The target is a tetratricopeptide repeat protein from Escherichia coli, or possibly one domain of it. The site lies toward the end of the chain, on helical surface and neighbouring loops, and the binder is a 94-residue minibinder that meets it with two helices.

Target sequence: SAQYKLARISRFADEPLRNYEEALQWYLSAATQGHDLAQYELGQMYIQGIGVERDEVQAHRWFLQSAEQGYLHAQYHTARLYSGSESIPQD

Starting binder: SKERQQRIANLQAVIRVSKRLKALFKINYGKLGELIAELKYEIANTSPSDEDYEDLQEDLAEAKRLKARSPATIKMLEDSIAEKERIIAELKAQ

Co-folded model of the target and the binder:
């Protein structure tokens, strides 16, 4: 989607085009519309604290939504995360 | 104790998610096999000079890489589930 492409530009472009807060807004828009790659990338932003305060609970929720839609990168990442964990992040 | 019960509940929650992910991987492994067959067929029916030919080859290579990673990921999940189940059994025996 256009929203996903705009988010990637805002996140990965060189200065002055890079804007992590703008990327977050575009990813959030695409992710709430069900875009599986955007859900995965939004989870990455939350787990790393890029453009937003680090939030493992939100990252977990977005990674799982992406994995449920069949996005293999999200499935692989979430599998690695929970193979090494004894708990699910909670508020 | 409450700490022991909480640890057991946390491990059980991780096991539930891990089992769900394992099921998803198994489904996608089968779908990747079908996708690979379709891509091979399309490549066989696409001229090497077609603008899409290189993209099809890249899609095929990626599908093959993803399929090859799935058995190891499934085994990693299986091993993790078994270890957590063993820990739960030990905690319940205390």
């Amino acid at each position: 989607s256009a929203q996903y492409k705009l988010a990637r530009i805002s996140r990965f472009a060189d200065e002055p085009l890079r804007n992590y807060e703008e990327a977050l807004q575009w990813y959030l828009s695409a992710a709430t519309q069900g875009h599986d790659l955007a859900q995965y990338e939004l989870g990455q932003m939350y787990i790393q604290g890029i453009g937003v305060e680090r939030d493992e609970v939100q990252a977990h929720r977005w990674f799982l939504q992406s994995a449920e839609q069949g996005y293999l990168h999200a499935q692989y990442h979430t599998a690695r995360l929970y193979s090494g964990s004894e708990s699910i992040p909670q508020d | 104790s409450k700490e022991r019960q909480q640890r057991i509940a946390n491990l059980q929650a991780v096991i539930r998610v891990s089992k769900r992910l394992k099921a998803l991987f198994k489904i996608n492994y089968g779908k990747l096999g079908e996708l690979i067959a379709e891509l091979k067929y399309e490549i066989a029916n696409t001229s090497p000079s077609d603008e899409d030919y290189e993209d099809l080859q890249e899609d095929l290579a990626e599908a093959k890489r993803l399929k090859a990673r799935s058995p190891a990921t499934i085994k990693m999940l299986e091993d993790s589930i078994a270890e957590k189940e063993r820990i739960i059994a030990e905690l319940k025996a205390q």

Every structure here is modelled, and every effect on binding is predicted from those models rather than measured. Each trial changes the best design so far, called the current lead. Substitutions are always in the binder, and the target's residues are identified as such.

Trial 1 combines N10R and R69Y, and computed binding goes down. In the starting design, N10 rests against target S87 and R69 against target Y76. The variant cannot be placed reliably, so neither change can be singled out, and both are dropped.

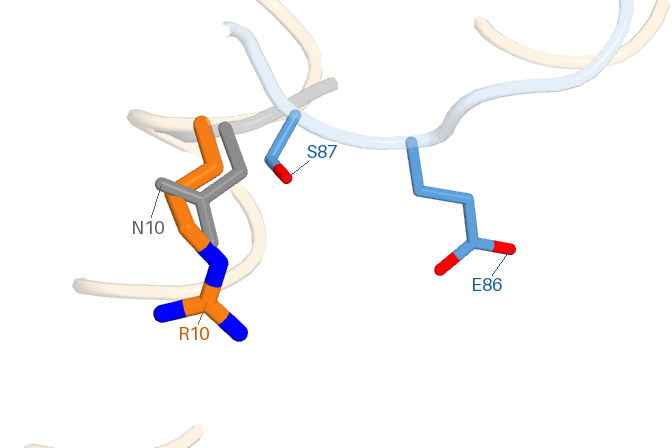
N10R near target E86 and S87, with the old side chain in gray, the new one in orange and the target's residues in blue. These views use one predicted model apiece and draw its polar contacts as dashes; the description keeps to bonds found in a majority of the models.

Trial 2, R69M with S70A, is predicted to boost binding. Methionine keeps arginine's contact with target Y76, while position 70 makes no consistent contact before or after. An uncharged, flexible chain may suit the aromatic ring, and alanine may stabilize the second helix, but the two effects cannot be separated. Both substitutions enter the current lead.

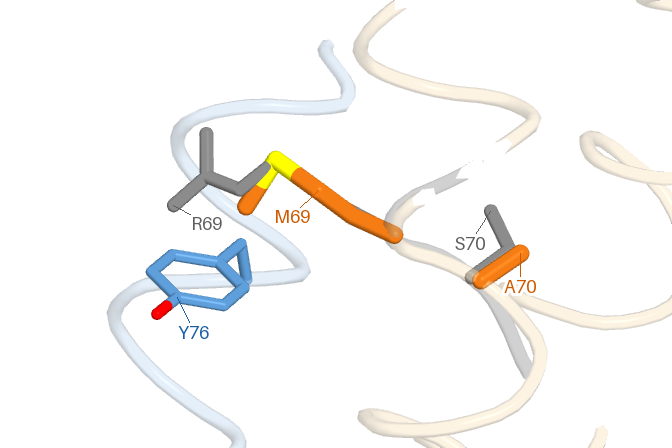
R69M and S70A with target Y76.

In trial 3, V17M, computed binding goes up. Valine in the first helix touches target Y82 and I88; methionine keeps both and reaches target L64, while binder L21 gains target Q75. The longer nonpolar chain probably covers this hydrophobic patch more fully. V17M is carried forward.

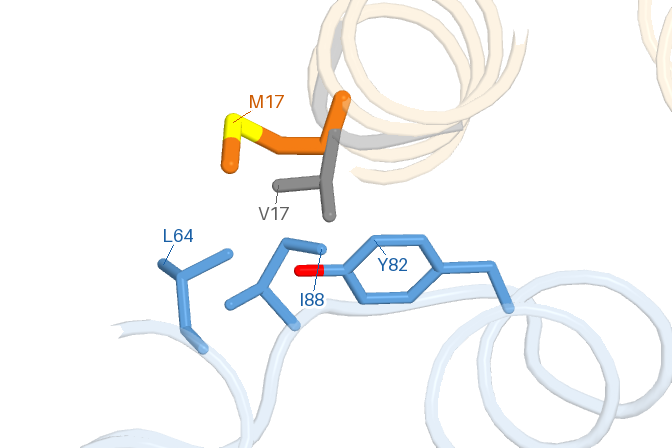
V17M among target L64, Y82 and I88.

Trial 4 introduces L21R, which is predicted to diminish binding sharply. Leucine nestles among target Q75, T78, A79 and Y82, whereas the arginine variant has no dependable placement. A long, charged chain is probably hard to accommodate in this enclosed spot. L21 stays.

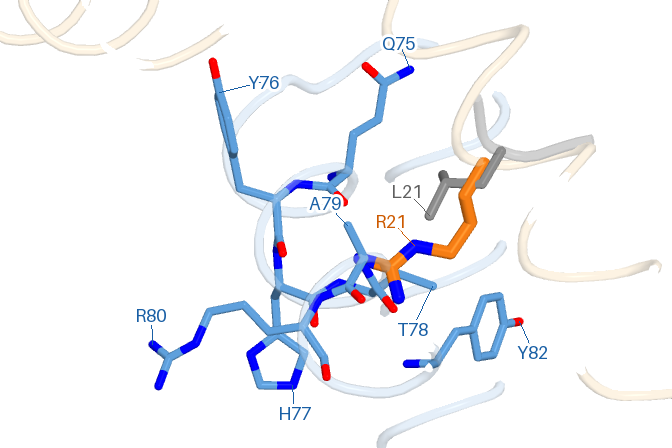
L21R near target Q75, T78, A79 and Y82.

With L66V and K84H in trial 5, computed binding goes down. The shorter valine keeps target L72 but loses target Y76. Lysine hydrogen-bonds to the backbone of target Y82 and S85, while histidine retains only the S85 bond. Either loss could outweigh a new contact between binder M76 and target Y76. Neither substitution is kept.

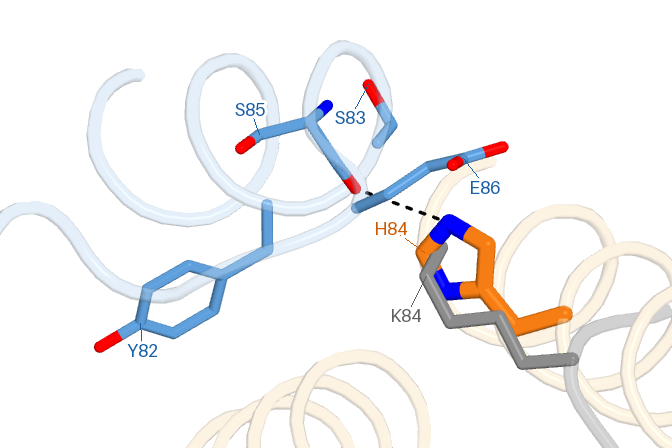
K84H beside target Y82, S83 and S85.

Trial 6 pairs R20Y with L77H, and computed binding goes down steeply. Tyrosine replaces the salt bridge to target E68 with a hydrogen bond and side-chain contact. Histidine still touches target A79, but brings a polar ring to a methyl group. Binder M76 gains target Y76, while binder L21 loses target Q75 and A79, suggesting a shifted fit. The current lead stands.

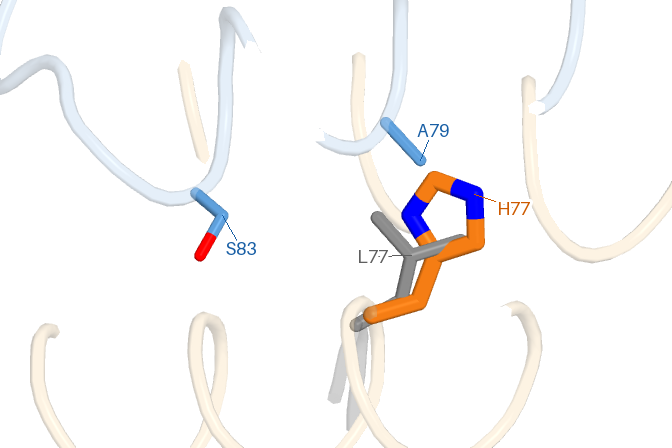
L77H with target A79 and S83.

Trial 7, V14Y, is predicted to diminish binding greatly. Valine sits against target Y82, E86, S87 and I88, and with tyrosine no convincing complex emerges. The ring is probably too large for the space beside this loop, and V14 remains.

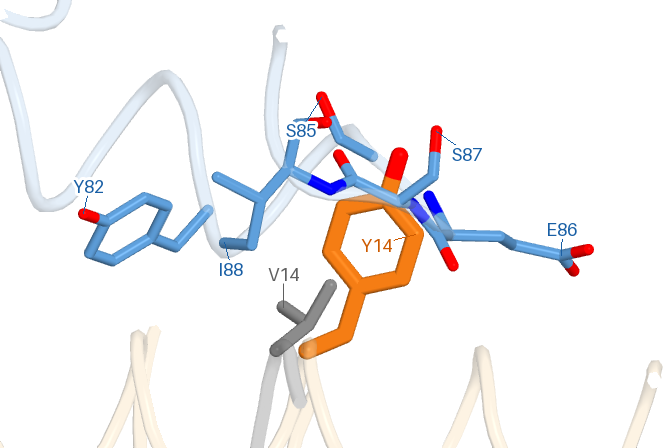
V14Y beside target Y82 and the loop from S85 to I88.

Trial 8 makes V14Q and M69A, and computed binding goes down a long way. The binder's position becomes uncertain. Glutamine puts a polar group where valine meets target Y82 and I88, and alanine removes most of the chain that touches target Y76. Either could be costly, and both are discarded.

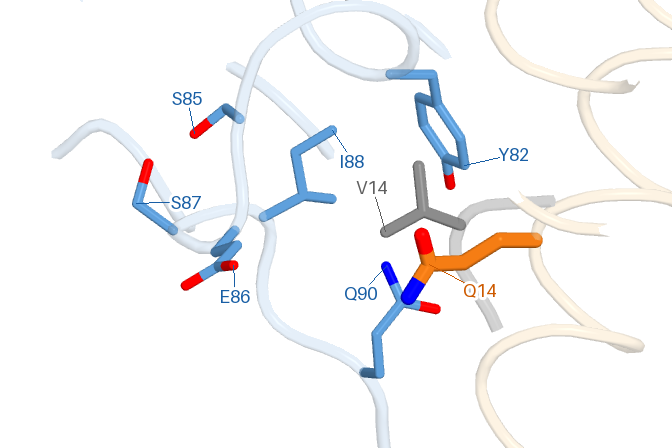
V14Q near target Y82, E86, S87 and I88.

In trial 9, E62W is predicted to diminish binding severely. Glutamate touches and hydrogen-bonds to target H73; tryptophan does both and also reaches target L72. These contacts do not explain the drop, and show that touching more of the target need not help. E62 stays.

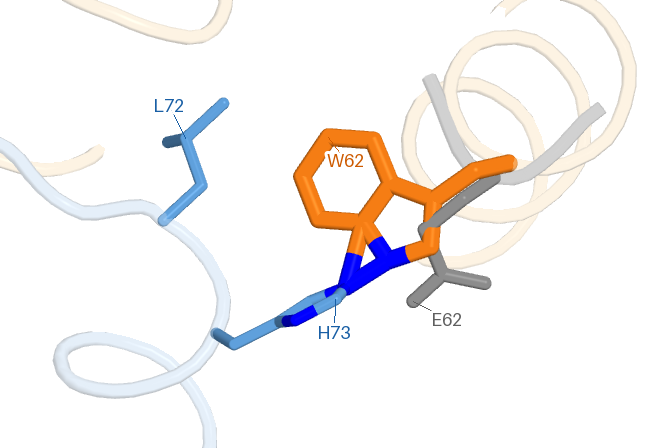
E62W with target L72 and H73.

For N28V with K84S in trial 10, computed binding goes down sharply. Asparagine lies against target G70 and L72, and lysine reaches the backbone of target Y82 and S85. The variant yields no trustworthy arrangement. Valine lacks asparagine's polar amide and serine lacks lysine's reach, so either may matter. Neither is adopted.

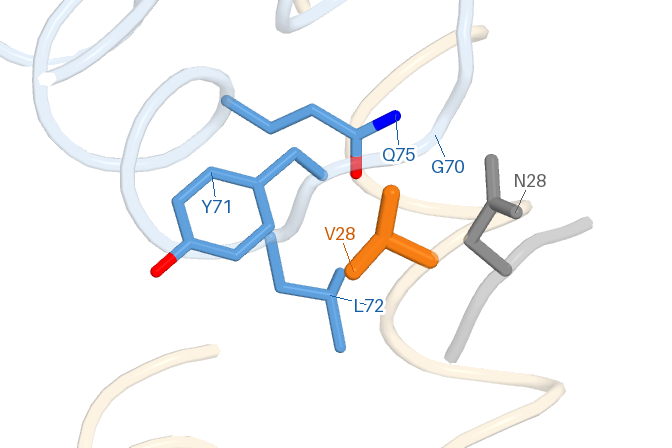
N28V near target G70, L72 and Q75.

Trial 11, A13W with S18M, is predicted to diminish binding. The original residues only graze target I88 and Y82, respectively. Tryptophan now presses against I88 and methionine against target Y82 and S83, but binder M76 loses S83. The added bulk may displace an existing contact, and the pair is set aside.

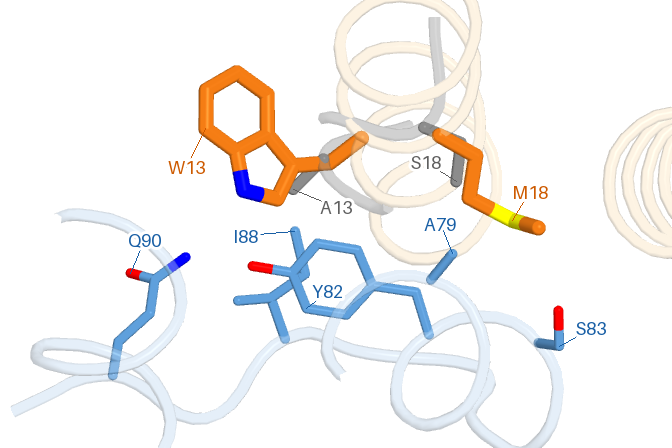
A13W and S18M near target Y82, S83 and I88.

Trial 12 makes F25L, and computed binding goes up. Phenylalanine touches target L72 and Q75, whereas leucine touches target Q75 and Y76. The smaller hydrophobic residue may settle better here, even though binder N28 loses target G70 and binder E62 stops resting against target H73. F25L joins the current lead.

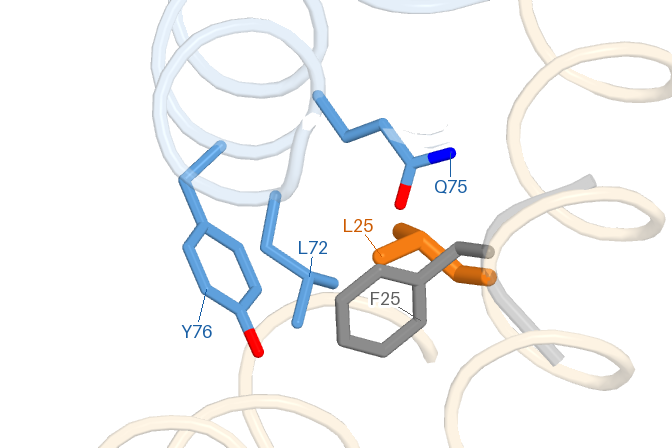
F25L with target L72, Q75 and Y76.

Trial 13 combines L21T and I87K and is predicted to boost binding. Threonine keeps target A79 but gives up leucine's contacts with target Q75, T78 and Y82. Isoleucine only brushes target E86, and lysine has no lasting partner. The contacts do not account for the gain, although general attraction between lysine and the nearby glutamate is conceivable. Both are carried forward.

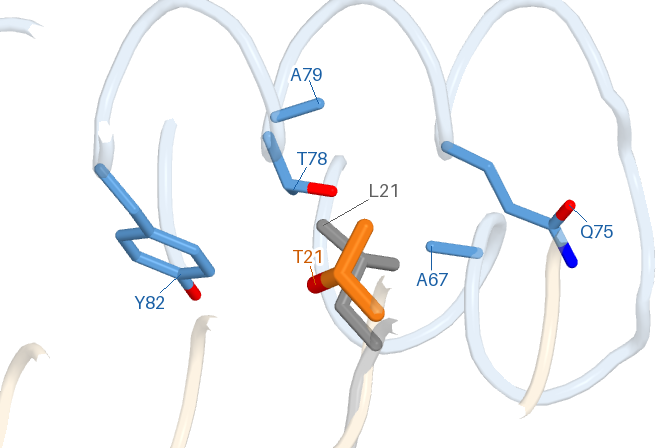
L21T among target Q75, T78, A79 and Y82.

Under L24V and L25W in trial 14, computed binding goes down heavily. The leucines contact target E68 (from position 24) and target Q75 and Y76 (from position 25), and the variant finds no reliable fit. Crowding by tryptophan would agree with the preference for leucine over phenylalanine, but valine could also contribute. Both leucines stay.

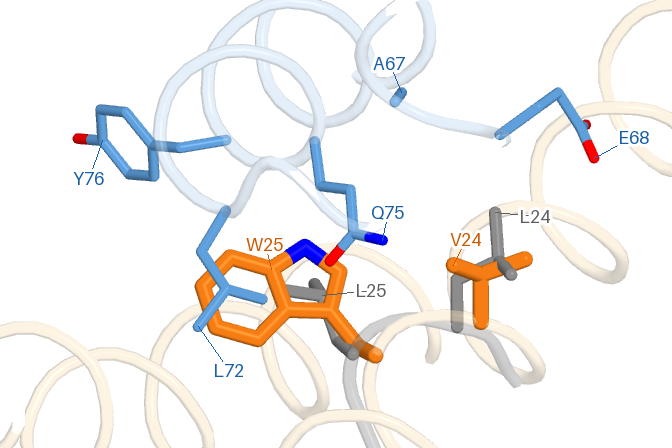
L24V and L25W near target E68, Q75 and Y76.

Trial 15, A70Y, is predicted to diminish binding. The backbone of alanine hydrogen-bonds to target Y76, whereas the new tyrosine leans on target L72. Binder L25 and L66 lose a contact and a hydrogen bond, respectively, with Y76, and binder N28 loses L72. The ring apparently disturbs its neighbours, and A70 is retained.

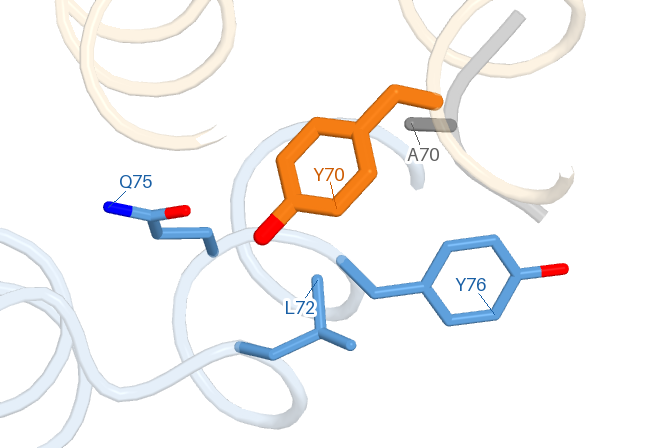
A70Y with target L72, Q75 and Y76.

In trial 16, R7E with L24F, computed binding goes down substantially. R7 forms a salt bridge with target E86, and L24 lies against target E68. The variant's placement is unresolved. Glutamate would be expected to repel E86, and phenylalanine may be too bulky, but neither is tested alone. The current lead is unchanged.

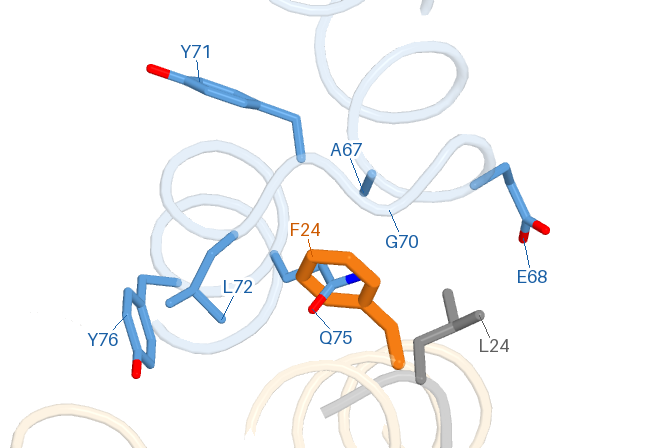
L24F near target A67, E68 and G70.

Trial 17 introduces V14L, and computed binding goes down. Leucine keeps all of valine's partners and adds target S85. However, binder R7 and L11 both lose target E86, and binder K84 loses its hydrogen bond to the backbone of target S85. Even a modest enlargement seems to unsettle this loop, consistent with the tyrosine result. V14 stays.

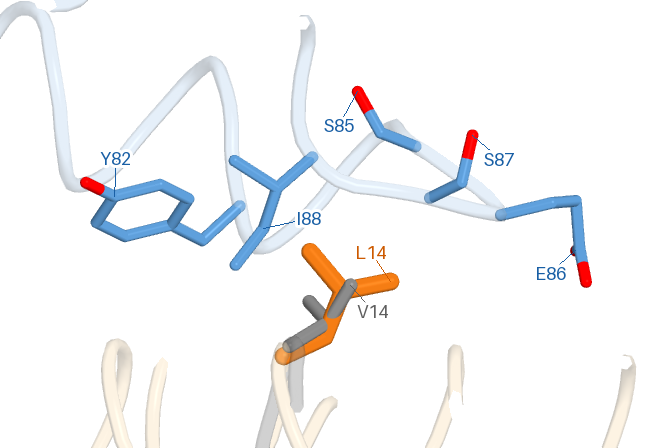
V14L against target Y82 and the loop from S85 to I88.

Trial 18, R20L with L32M, leaves computed binding essentially level. Leucine gives up the salt bridge to target E68 and only skims that residue and target L64, while methionine firms up a marginal contact with target L72. The bridge may be dispensable, or the changes may cancel. Neither is kept.

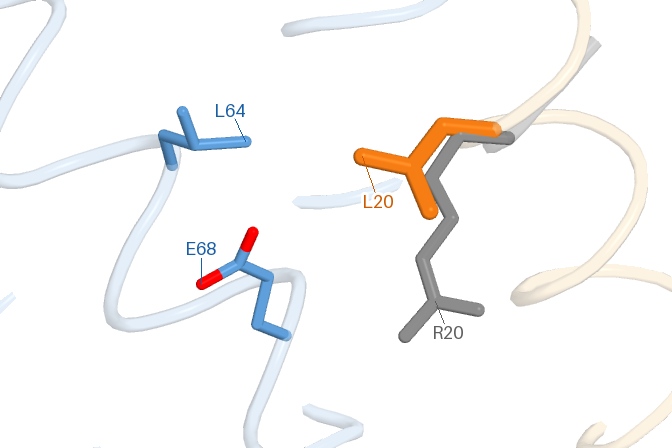
R20L near target L64 and E68.

With L11M in trial 19, computed binding holds about steady. Methionine preserves the contact with target E86 and adds a hydrogen bond between their backbones. Binder S80 gains a hydrogen bond to the backbone of target S83 as binder K84 loses one, perhaps an even exchange. L11 remains.

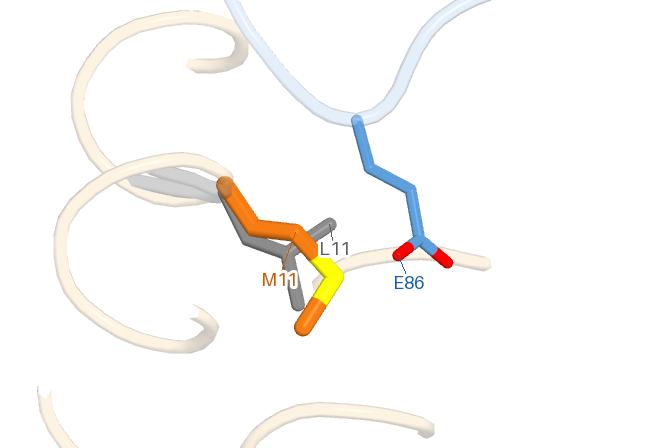
L11M with target E86.

The best design overall comes from trial 13 and carries V17M, L21T, F25L, R69M, S70A and I87K. It is predicted to bind far better than the starting design, and its interface is modelled with confidence.

Final binder: SKERQQRIANLQAVIRMSKRTKALLKINYGKLGELIAELKYEIANTSPSDEDYEDLQEDLAEAKRLKAMAPATIKMLEDSIAEKERKIAELKAQ

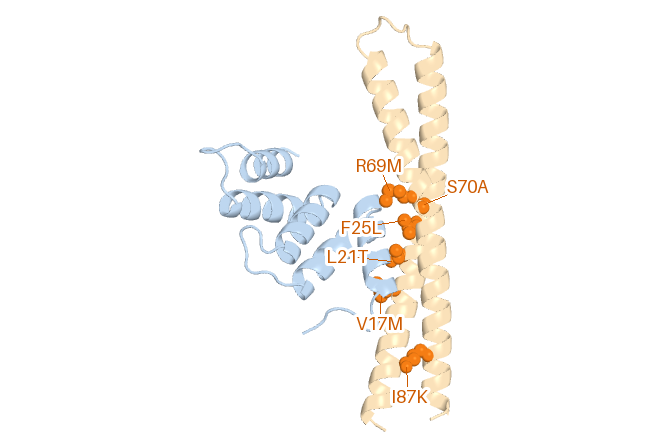
The final complex, with the target in pale blue, the binder in pale orange and side chains that differ from the start as orange spheres.

For this target, the predictions favor nonpolar side chains of carefully matched size. On the binder's first helix, that means compact valine at 14 against the target's loop, methionine at 17 reaching target L64, Y82 and I88, and leucine at 25 against target Q75 and Y76. Position 21 accepts leucine or threonine. On the second helix, L66, M69, a small A70 and T73 surround target Y76, while M76 and L77 cover target A79, although several of these are never tested alone.

Polar contacts complete the modelled interface: binder R7 with target E86, binder R20 with target E68, binder N28 with target G70 and Q75, and binder K84 with the backbone of target Y82, S83 and S85. Their individual contributions remain uncertain, and R20 may be replaceable. The predictions argue against larger residues at 14, arginine at 21, tryptophan at 62 and tyrosine at 70, and in general against added bulk that gains one contact while disturbing those around it.